Client: My target is a globin domain-containing protein from Cytophagales, possibly just one domain of it: MNSQEIELVRNSWANVLLHRDEAGNIFYKTLFGLSPEVRDLFKTDLKTQNQKLMSSITLIVTKLNKLDNIQQEVHFLAKRHLNYQVKPEYFDAFGQAFITMLATTFEKFDQWTPAMENAWLKVYRLVSEAMIEALD

My starting design is a 66-residue minibinder: SRRDALLESALEVADYYAQSGADKAEQIPGDSPEDREERLRIVDRGLAKAERYLENVLDEIEREEQ

A model of the two together, with the target as the first chain:
């Protein structure tokens, strides 16, 4: 990722954190609407799950300038969030819910752009590929 | 493991910094573009603190694993 893409992701993440409870509600509502069977994977309450989601993304954002050296952190996140019931095909629903959360948050202010979407898709693709590899 | 325990503890501290920034930003009244920009600046400072803390912990882990 280039410096402009990294800055777009970092600045937009600050915006999401300003509205973190609403963002979490959008994410989980979208995810469970896309894949109702995924609901069984969440053993703790959604408030706790949202805190883990937000802190995990903050860790990824911290490593944006070193994404080619993020594998150990992604393995930690995989162990923290994934169990044997998580299947690779669920990552399509996770990604769609994640992008919907961002788009919905920023479209309220006419601030969702193709450049922001492309930058976040690059982050999600790299992280999700590494998480799927960690399932092996 | 020691790495996982350190990262888990660090994520809790980083979340505290980010949440503290969000809480302070919510105390700023008003609906103007300037009010929104001030709220975002406050959240960004909290995020920057969280990022610096995480970077320090990650650097420490790397030093210990050499």
């Amino acid at each position: 990722m280039n410096s402009q893409e990294i800055e777009l992701v970092r600045n937009s993440w600050a915006n999401v954190l300003l509205h973190r409870d609403e963002a979490g509600n959008i994410f989980y509502k979208t995810l469970f609407g896309l894949s109702p069977e995924v609901r069984d994977l969440f053993k703790t309450d959604l408030k706790t799950q949202n805190q883990k989601l937000m802190s995990s993304i903050t860790l990824i954002v911290t490593k944006l300038n070193k994404l080619d050296n993020i594998q150990q952190e992604v393995h930690f996140l995989a162990k923290r969030h994934l169990n044997y019931q998580v299947k690779p095909e669920y990552f399509d629903a996770f990604g769609q819910a994640f992008i919907t959360m961002l788009a919905t948050t920023f479209e309220k202010f006419d601030q969702w752009t193709p450049a922001m979407e492309n930058a976040w898709l690059k982050v999600y693709r790299l992280v999700s590929e590494a998480m799927i590899e960690a399932l092996d | 493991s020691r790495r996982d325990a350190l990262l888990e503890s660090a994520l809790e501290v980083a979340d505290y910094y980010a949440q503290s920034g969000a809480d302070k930003a919510e105390q700023i009244p008003g609906d103007s573009p300037e009010d929104r920009e001030e709220r975002l600046r406050i959240v960004d400072r909290g995020l920057a603190k969280a990022e610096r803390y995480l970077e320090n912990v990650l650097d420490e882990i790397e030093r210990e694993e050499q």

Where does it sit?

Consultant: Two binder helices lie against a mostly helical site. On the first, Leu7 and Leu11 meet target Phe76, while Arg3, Asp4, Glu8 and Asp15 form salt bridges with target Glu73, Lys79, Arg80 and Arg20, respectively. The second lays hydrophobic side chains along a surface running from target Ala14 and Leu18 to Leu59 and Thr62. The structures, and every gain, loss or tie, are computed rather than measured.

Client: What does p.Glu55Asp do to the binder?

Consultant: It is predicted to destabilize the complex. The shorter side chain trades contact with target Thr62 for a salt bridge to target Lys63. Elsewhere, target Arg20 switches from binder Asp15 to binder Asp23 and Glu26, so the cost may not be purely local. The starting design remains the current lead.

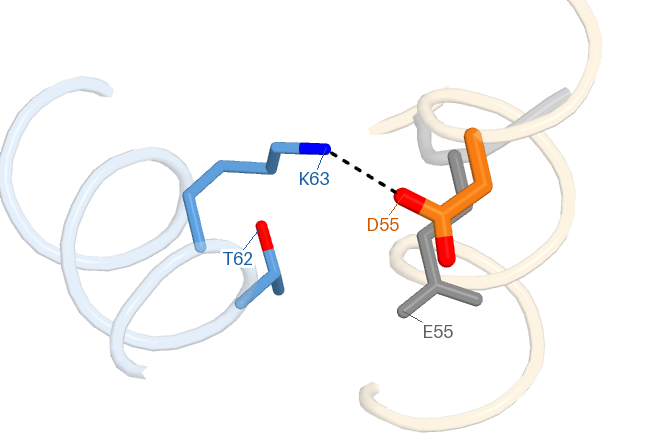
The p.Glu55Asp site, with the old side chain in gray, the new one in orange, and target Thr62 and Lys63 in blue. Only one of the repeated predictions is pictured each time, with dashes for its possible hydrogen bonds; the text follows the consensus of the predictions, so the two can differ.

Client: And p.Glu8Met?

Consultant: This mutant scores far below the current lead. Binder Glu8 pairs with target Arg80, and with methionine there the binder cannot be placed reliably. Losing that charge pair is the likely cause.

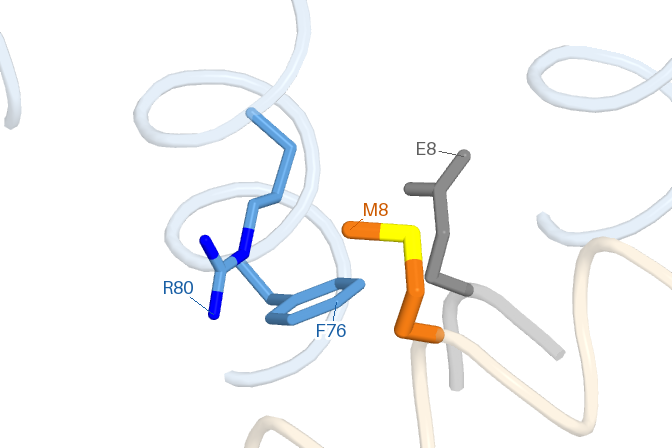
Binder p.Glu8Met beside target Phe76 and Arg80.

Client: What about p.Val43Ala?

Consultant: The modelled interface improves greatly, and this becomes the current lead. Alanine keeps valine's contact with target Leu18, and binder Leu40 now reaches target Ala14. A smaller side chain may let the helix settle closer, and alanine also favors helices more than valine does.

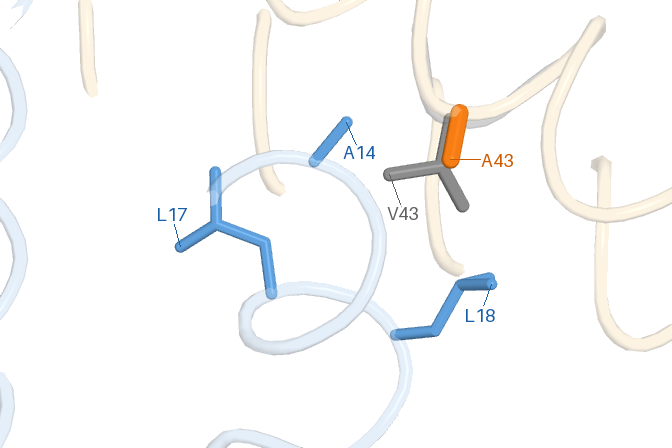
Binder p.Val43Ala with target Ala14, Leu17 and Leu18.

Client: How do p.Leu11Phe, p.Arg39Met and p.Leu58Phe fare together?

Consultant: They are predicted to be strongly deleterious, leaving no dependable binding mode. In the current lead, binder Leu11 nestles among target Ser55, Leu59, Phe76 and Arg80, binder Leu58 rests on target Lys63 and Glu73, and binder Arg39 only grazes target Leu18. The rings may crowd sites that suit leucine, but no single mutation can be blamed.

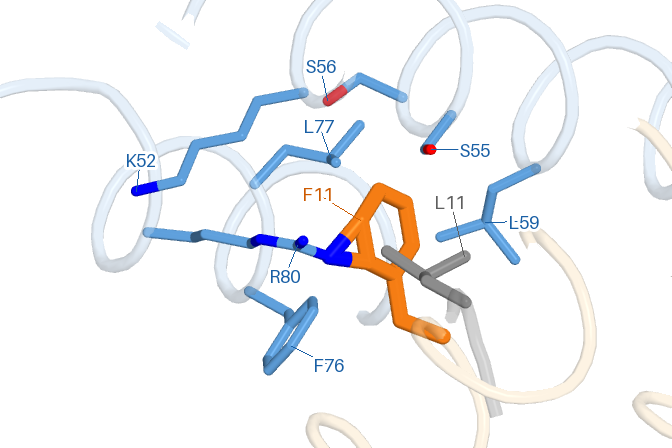
Binder p.Leu11Phe amid target residues including Ser55, Leu59, Phe76 and Arg80.

Client: What happens with p.Glu8Ala, p.Glu55Val and p.Leu58Val?

Consultant: The modelled interface deteriorates sharply, and the binder's position becomes uncertain. Alanine cannot keep the salt bridge to target Arg80. The valines are shorter and less helix-friendly than the residues that reached target Thr62, Lys63 and Glu73, which may add to the damage.

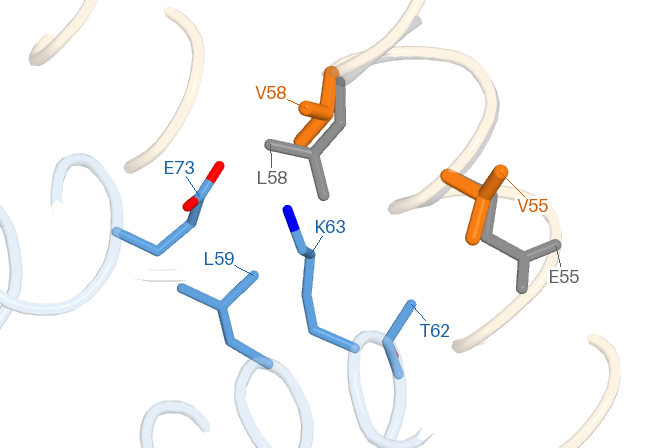
Binder p.Leu58Val and p.Glu55Val, overlaid on the current lead's pose, with target Leu59, Thr62, Lys63 and Glu73.

Client: And p.Asp15Arg, p.Ala48Trp and p.Glu51Asn?

Consultant: These are predicted to destabilize the complex severely, with no trustworthy placement. Binder Asp15 and Glu51 had paired with target Arg20 and Arg10. The mutant removes both acids, puts a positive charge near target Arg20, and adds a bulky ring where alanine just brushed target Arg10. Any of these could contribute.

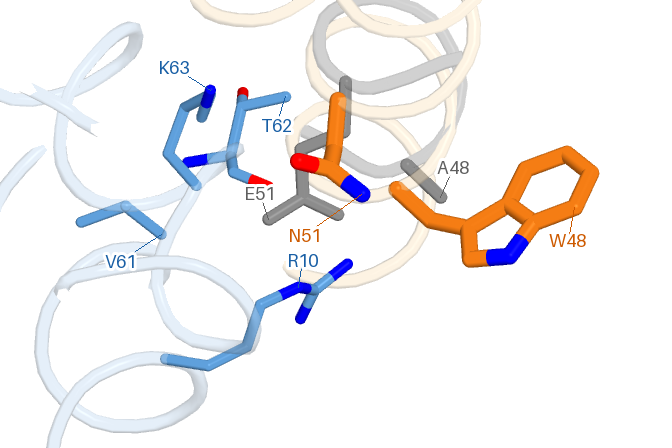
Binder p.Glu51Asn and p.Ala48Trp, overlaid on the current lead's pose, with target Arg10, Val61, Thr62 and Lys63.

Client: What about p.Leu11Asn, p.Glu51Lys and p.Glu55Thr?

Consultant: That mutant scores below the current lead and docks differently. Binder Asn11 gives up leucine's packing and only skims target Arg80. Binder Lys51 pairs with target Glu73 instead of Arg10, and binder Thr55 has no lasting contact. Losing a hydrophobic anchor while reversing a charge plausibly drives the shift.

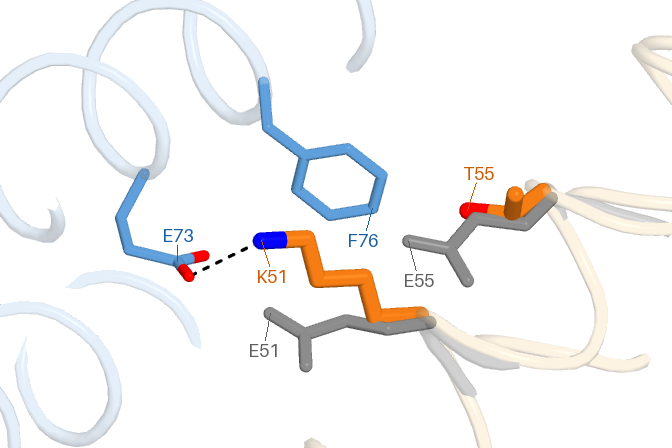
Binder p.Glu51Lys and p.Glu55Thr near target Glu73 and Phe76, with the current lead overlaid on the mutant's pose.

Client: How about p.Ala18Asn, p.Asp44Lys and p.Glu51Ile?

Consultant: Together they are predicted to stabilize the complex, and all three join Ala43 in the current lead. Where alanine hardly reached target Leu17, binder Asn18 lies against it and hydrogen-bonds to target Thr58. Binder Lys44 meets target Asn11 and Ala14, and binder Ile51 keeps the packing against target Arg10 and Thr62. Both former acids had salt bridges to target Arg10, so the new contacts seem to outweigh those, though the credit cannot be divided.

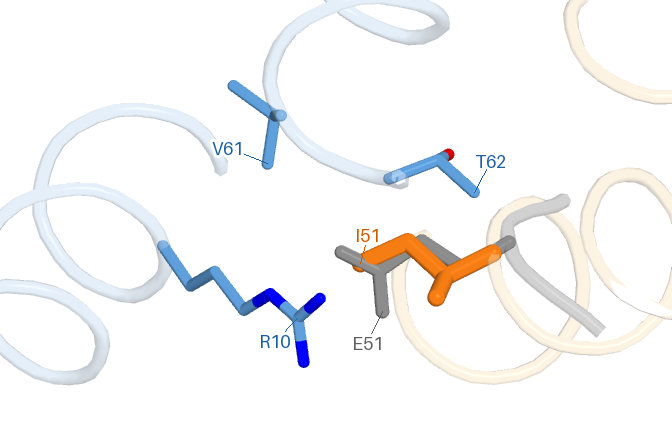
Binder p.Glu51Ile with target Arg10, Val61 and Thr62.

Client: What do p.Asn18Leu, p.Arg39Lys and p.Leu47Phe do?

Consultant: The modelled interface deteriorates greatly. Binder Leu18 still touches target Leu17 and Thr58 but loses the hydrogen bond. Binder Phe47 adds target Arg10 and Leu17 to leucine's contacts, and binder Lys39 settles on target Leu18, while binder Leu40 leaves target Ala14. The lost hydrogen bond or the ring's bulk may cost more than the added contacts repay.

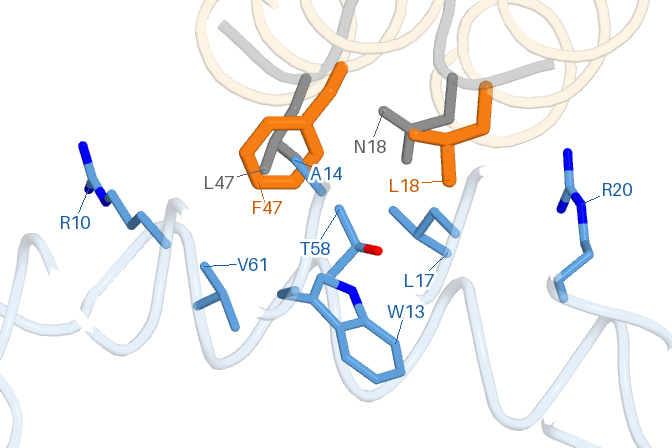
Binder p.Leu47Phe and p.Asn18Leu with target residues including Arg10, Trp13, Ala14, Leu17 and Thr58.

Client: And p.Ala50Leu?

Consultant: It is predicted to be strongly deleterious. Either side chain only grazes target Thr58. Binder Leu40 loses target Ala14 and binder Glu55 gains target Thr62, but these small shifts do not explain so large a drop.

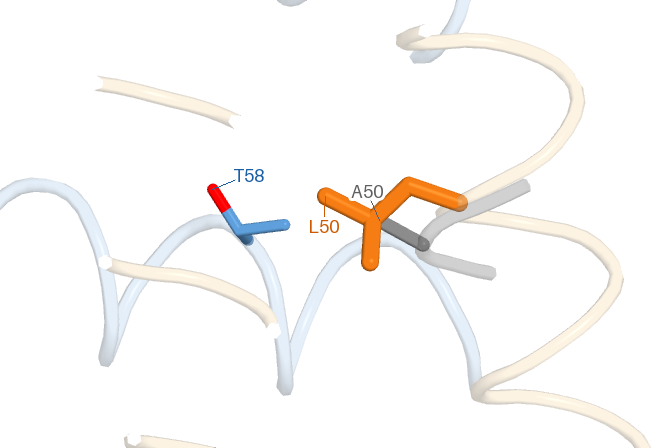
Binder p.Ala50Leu beside target Thr58.

Client: What about p.Ala43Ile, p.Leu47Phe and p.Leu58Asn?

Consultant: This mutant scores far below the current lead and has no reliable docking. Isoleucine restores bulk beside target Leu18, where alanine outdid valine. Phenylalanine enlarges the residue facing target Trp13 and Ala14, and asparagine replaces the leucine lying on target Lys63 and Glu73. Crowding and lost hydrophobic packing are both plausible.

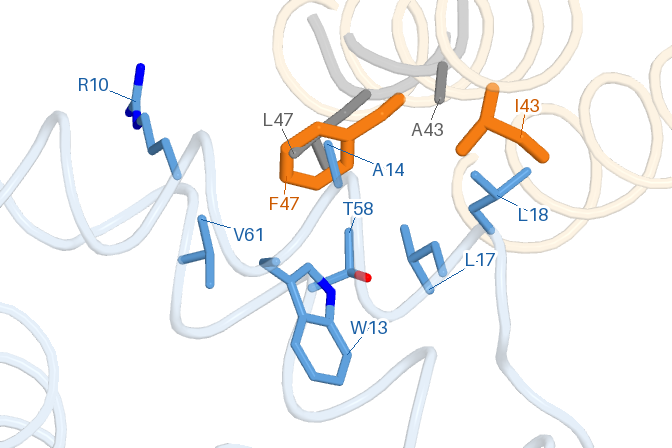
Binder p.Leu47Phe and p.Ala43Ile with target residues including Trp13, Ala14, Leu17 and Leu18.

Client: How do p.Leu40Val, p.Lys44Met and p.Leu54Glu fare?

Consultant: They are predicted to destabilize the complex greatly, and no convincing pose emerges. Binder Leu54 had covered target Thr58, Leu59 and Thr62, where burying a charge is probably costly. The other two mutations alter residues that meet target Asn11, Ala14 and Asn15, and may matter too.

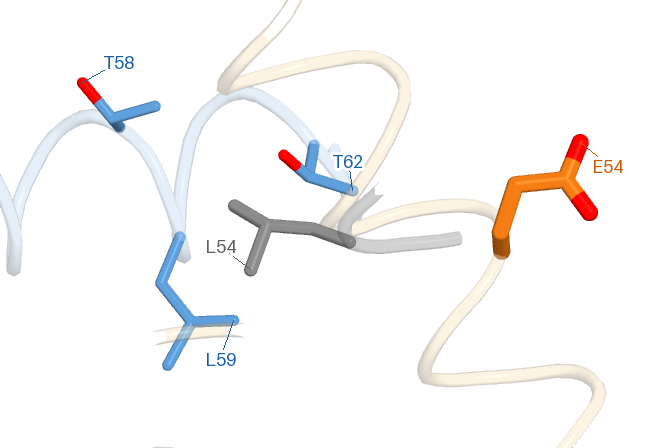
Binder p.Leu54Glu, overlaid on the current lead's pose, with target Thr58, Leu59 and Thr62.

Client: And p.Ala22Val?

Consultant: It is predicted to be neutral and is not carried forward. Valine rests against target Leu17 and Leu18, which alanine scarcely reaches, but the extra contact brings no clear benefit.

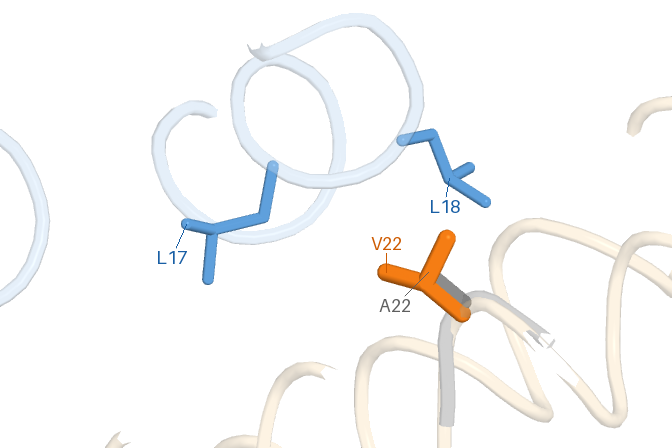
Binder p.Ala22Val with target Leu17 and Leu18.

Client: What happens with p.Glu8Arg, p.Leu58Met and p.Glu65Pro?

Consultant: The modelled interface deteriorates. Binder Arg8 keeps contact with target Phe76 but loses the salt bridge to target Arg80. Binder Met58 adds target Leu59 and Thr62 to leucine's contacts, and binder Pro65 loses a faint contact with target Gln72. The charge reversal is a likely culprit, in line with the other position 8 mutants, though proline may also fray the helix end.

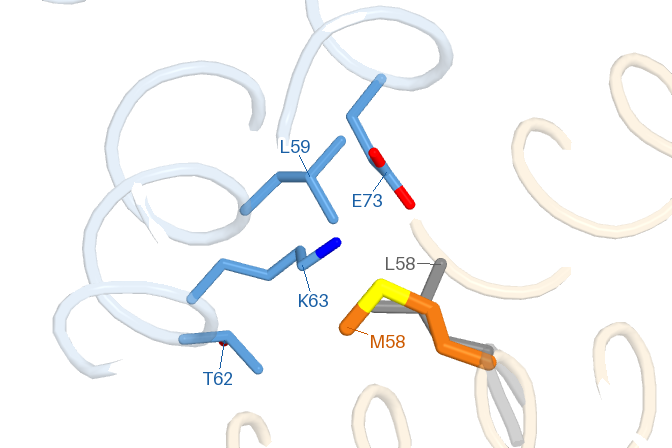
Binder p.Leu58Met with target Leu59, Thr62, Lys63 and Glu73.

Client: What about p.Lys44Gln?

Consultant: It scores about level with the current lead, which keeps lysine. Glutamine still touches target Ala14 and hydrogen-bonds to target Asn11 instead of packing against it. A positive charge here therefore seems unnecessary.

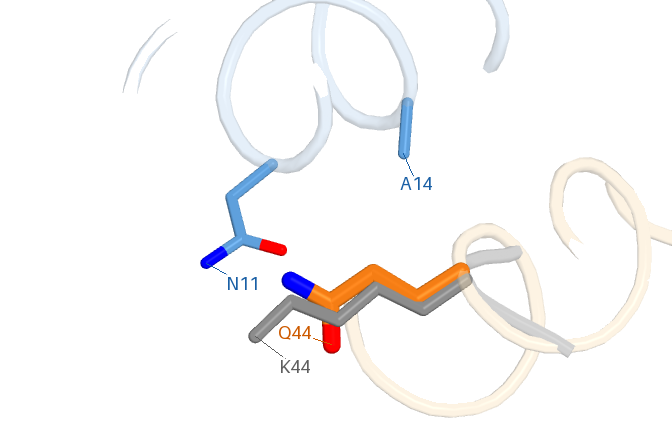
Binder p.Lys44Gln with target Asn11 and Ala14.

Client: And p.Glu55Gln?

Consultant: This is predicted to be neutral, so glutamate stays. Glutamine leans on target Thr62, whereas glutamate only brushes target Arg10 and Thr62. Since aspartate scored lower in the starting design, length may matter more than charge here.

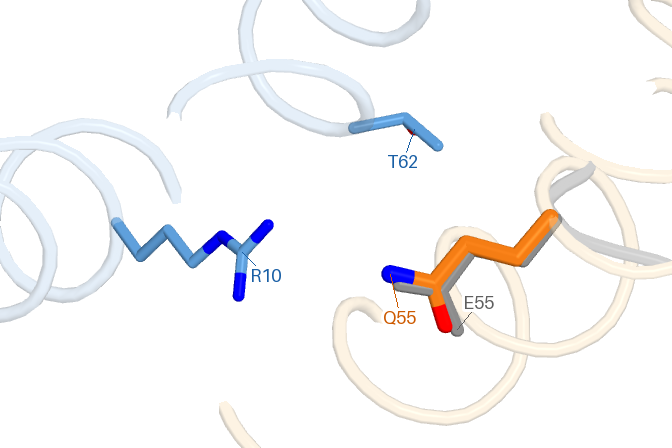
Binder p.Glu55Gln with target Arg10 and Thr62.

Client: Which design comes out best overall?

Consultant: The one carrying p.Ala18Asn, p.Val43Ala, p.Asp44Lys and p.Glu51Ile. It scores far above the start, and its interface is predicted with confidence: SRRDALLESALEVADYYNQSGADKAEQIPGDSPEDREERLRIAKRGLAKAIRYLENVLDEIEREEQ

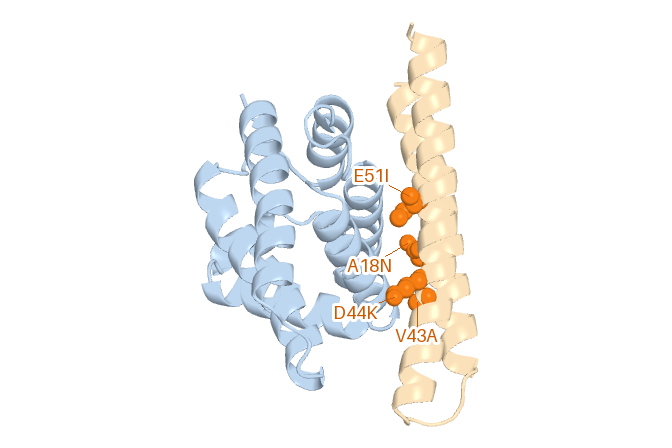
The whole final complex, with the target in pale blue, the binder in pale orange, and side chains that differ from the start as orange spheres.

Client: So what does this target want from a binder?

Consultant: The predictions favor a leucine-rich contact surface bordered by complementary charges. Binder Leu7 and Leu11 cover target Phe76, binder Leu40 and Leu47 cover target Trp13 to Asn15, and binder Leu54 and Leu58 lie along the helix bearing target Thr58 and Lys63. Among the charges, glutamate at binder position 8, facing target Arg80, has the best support. The salt bridges from binder Arg3, Asp4 and Asp15 persist but are not tested individually.

The clearest predicted gain comes from a small residue at binder position 43, beside target Leu18. Binder Asn18, Lys44 and Ile51 are favored as a set, supplying a hydrogen bond to target Thr58 and packing around target Arg10 and Asn11. Binder positions 44 and 55 tolerate glutamine, and 22 tolerates valine.

The predictions disfavor losing the acid at binder position 8, adding bulk at 43 or 50, and shortening 55 to aspartate. With less certainty, because the evidence comes from combined mutations, they also argue against aromatic rings at 11, 47 and 58, and against polar or charged residues at 11, 54 and 58.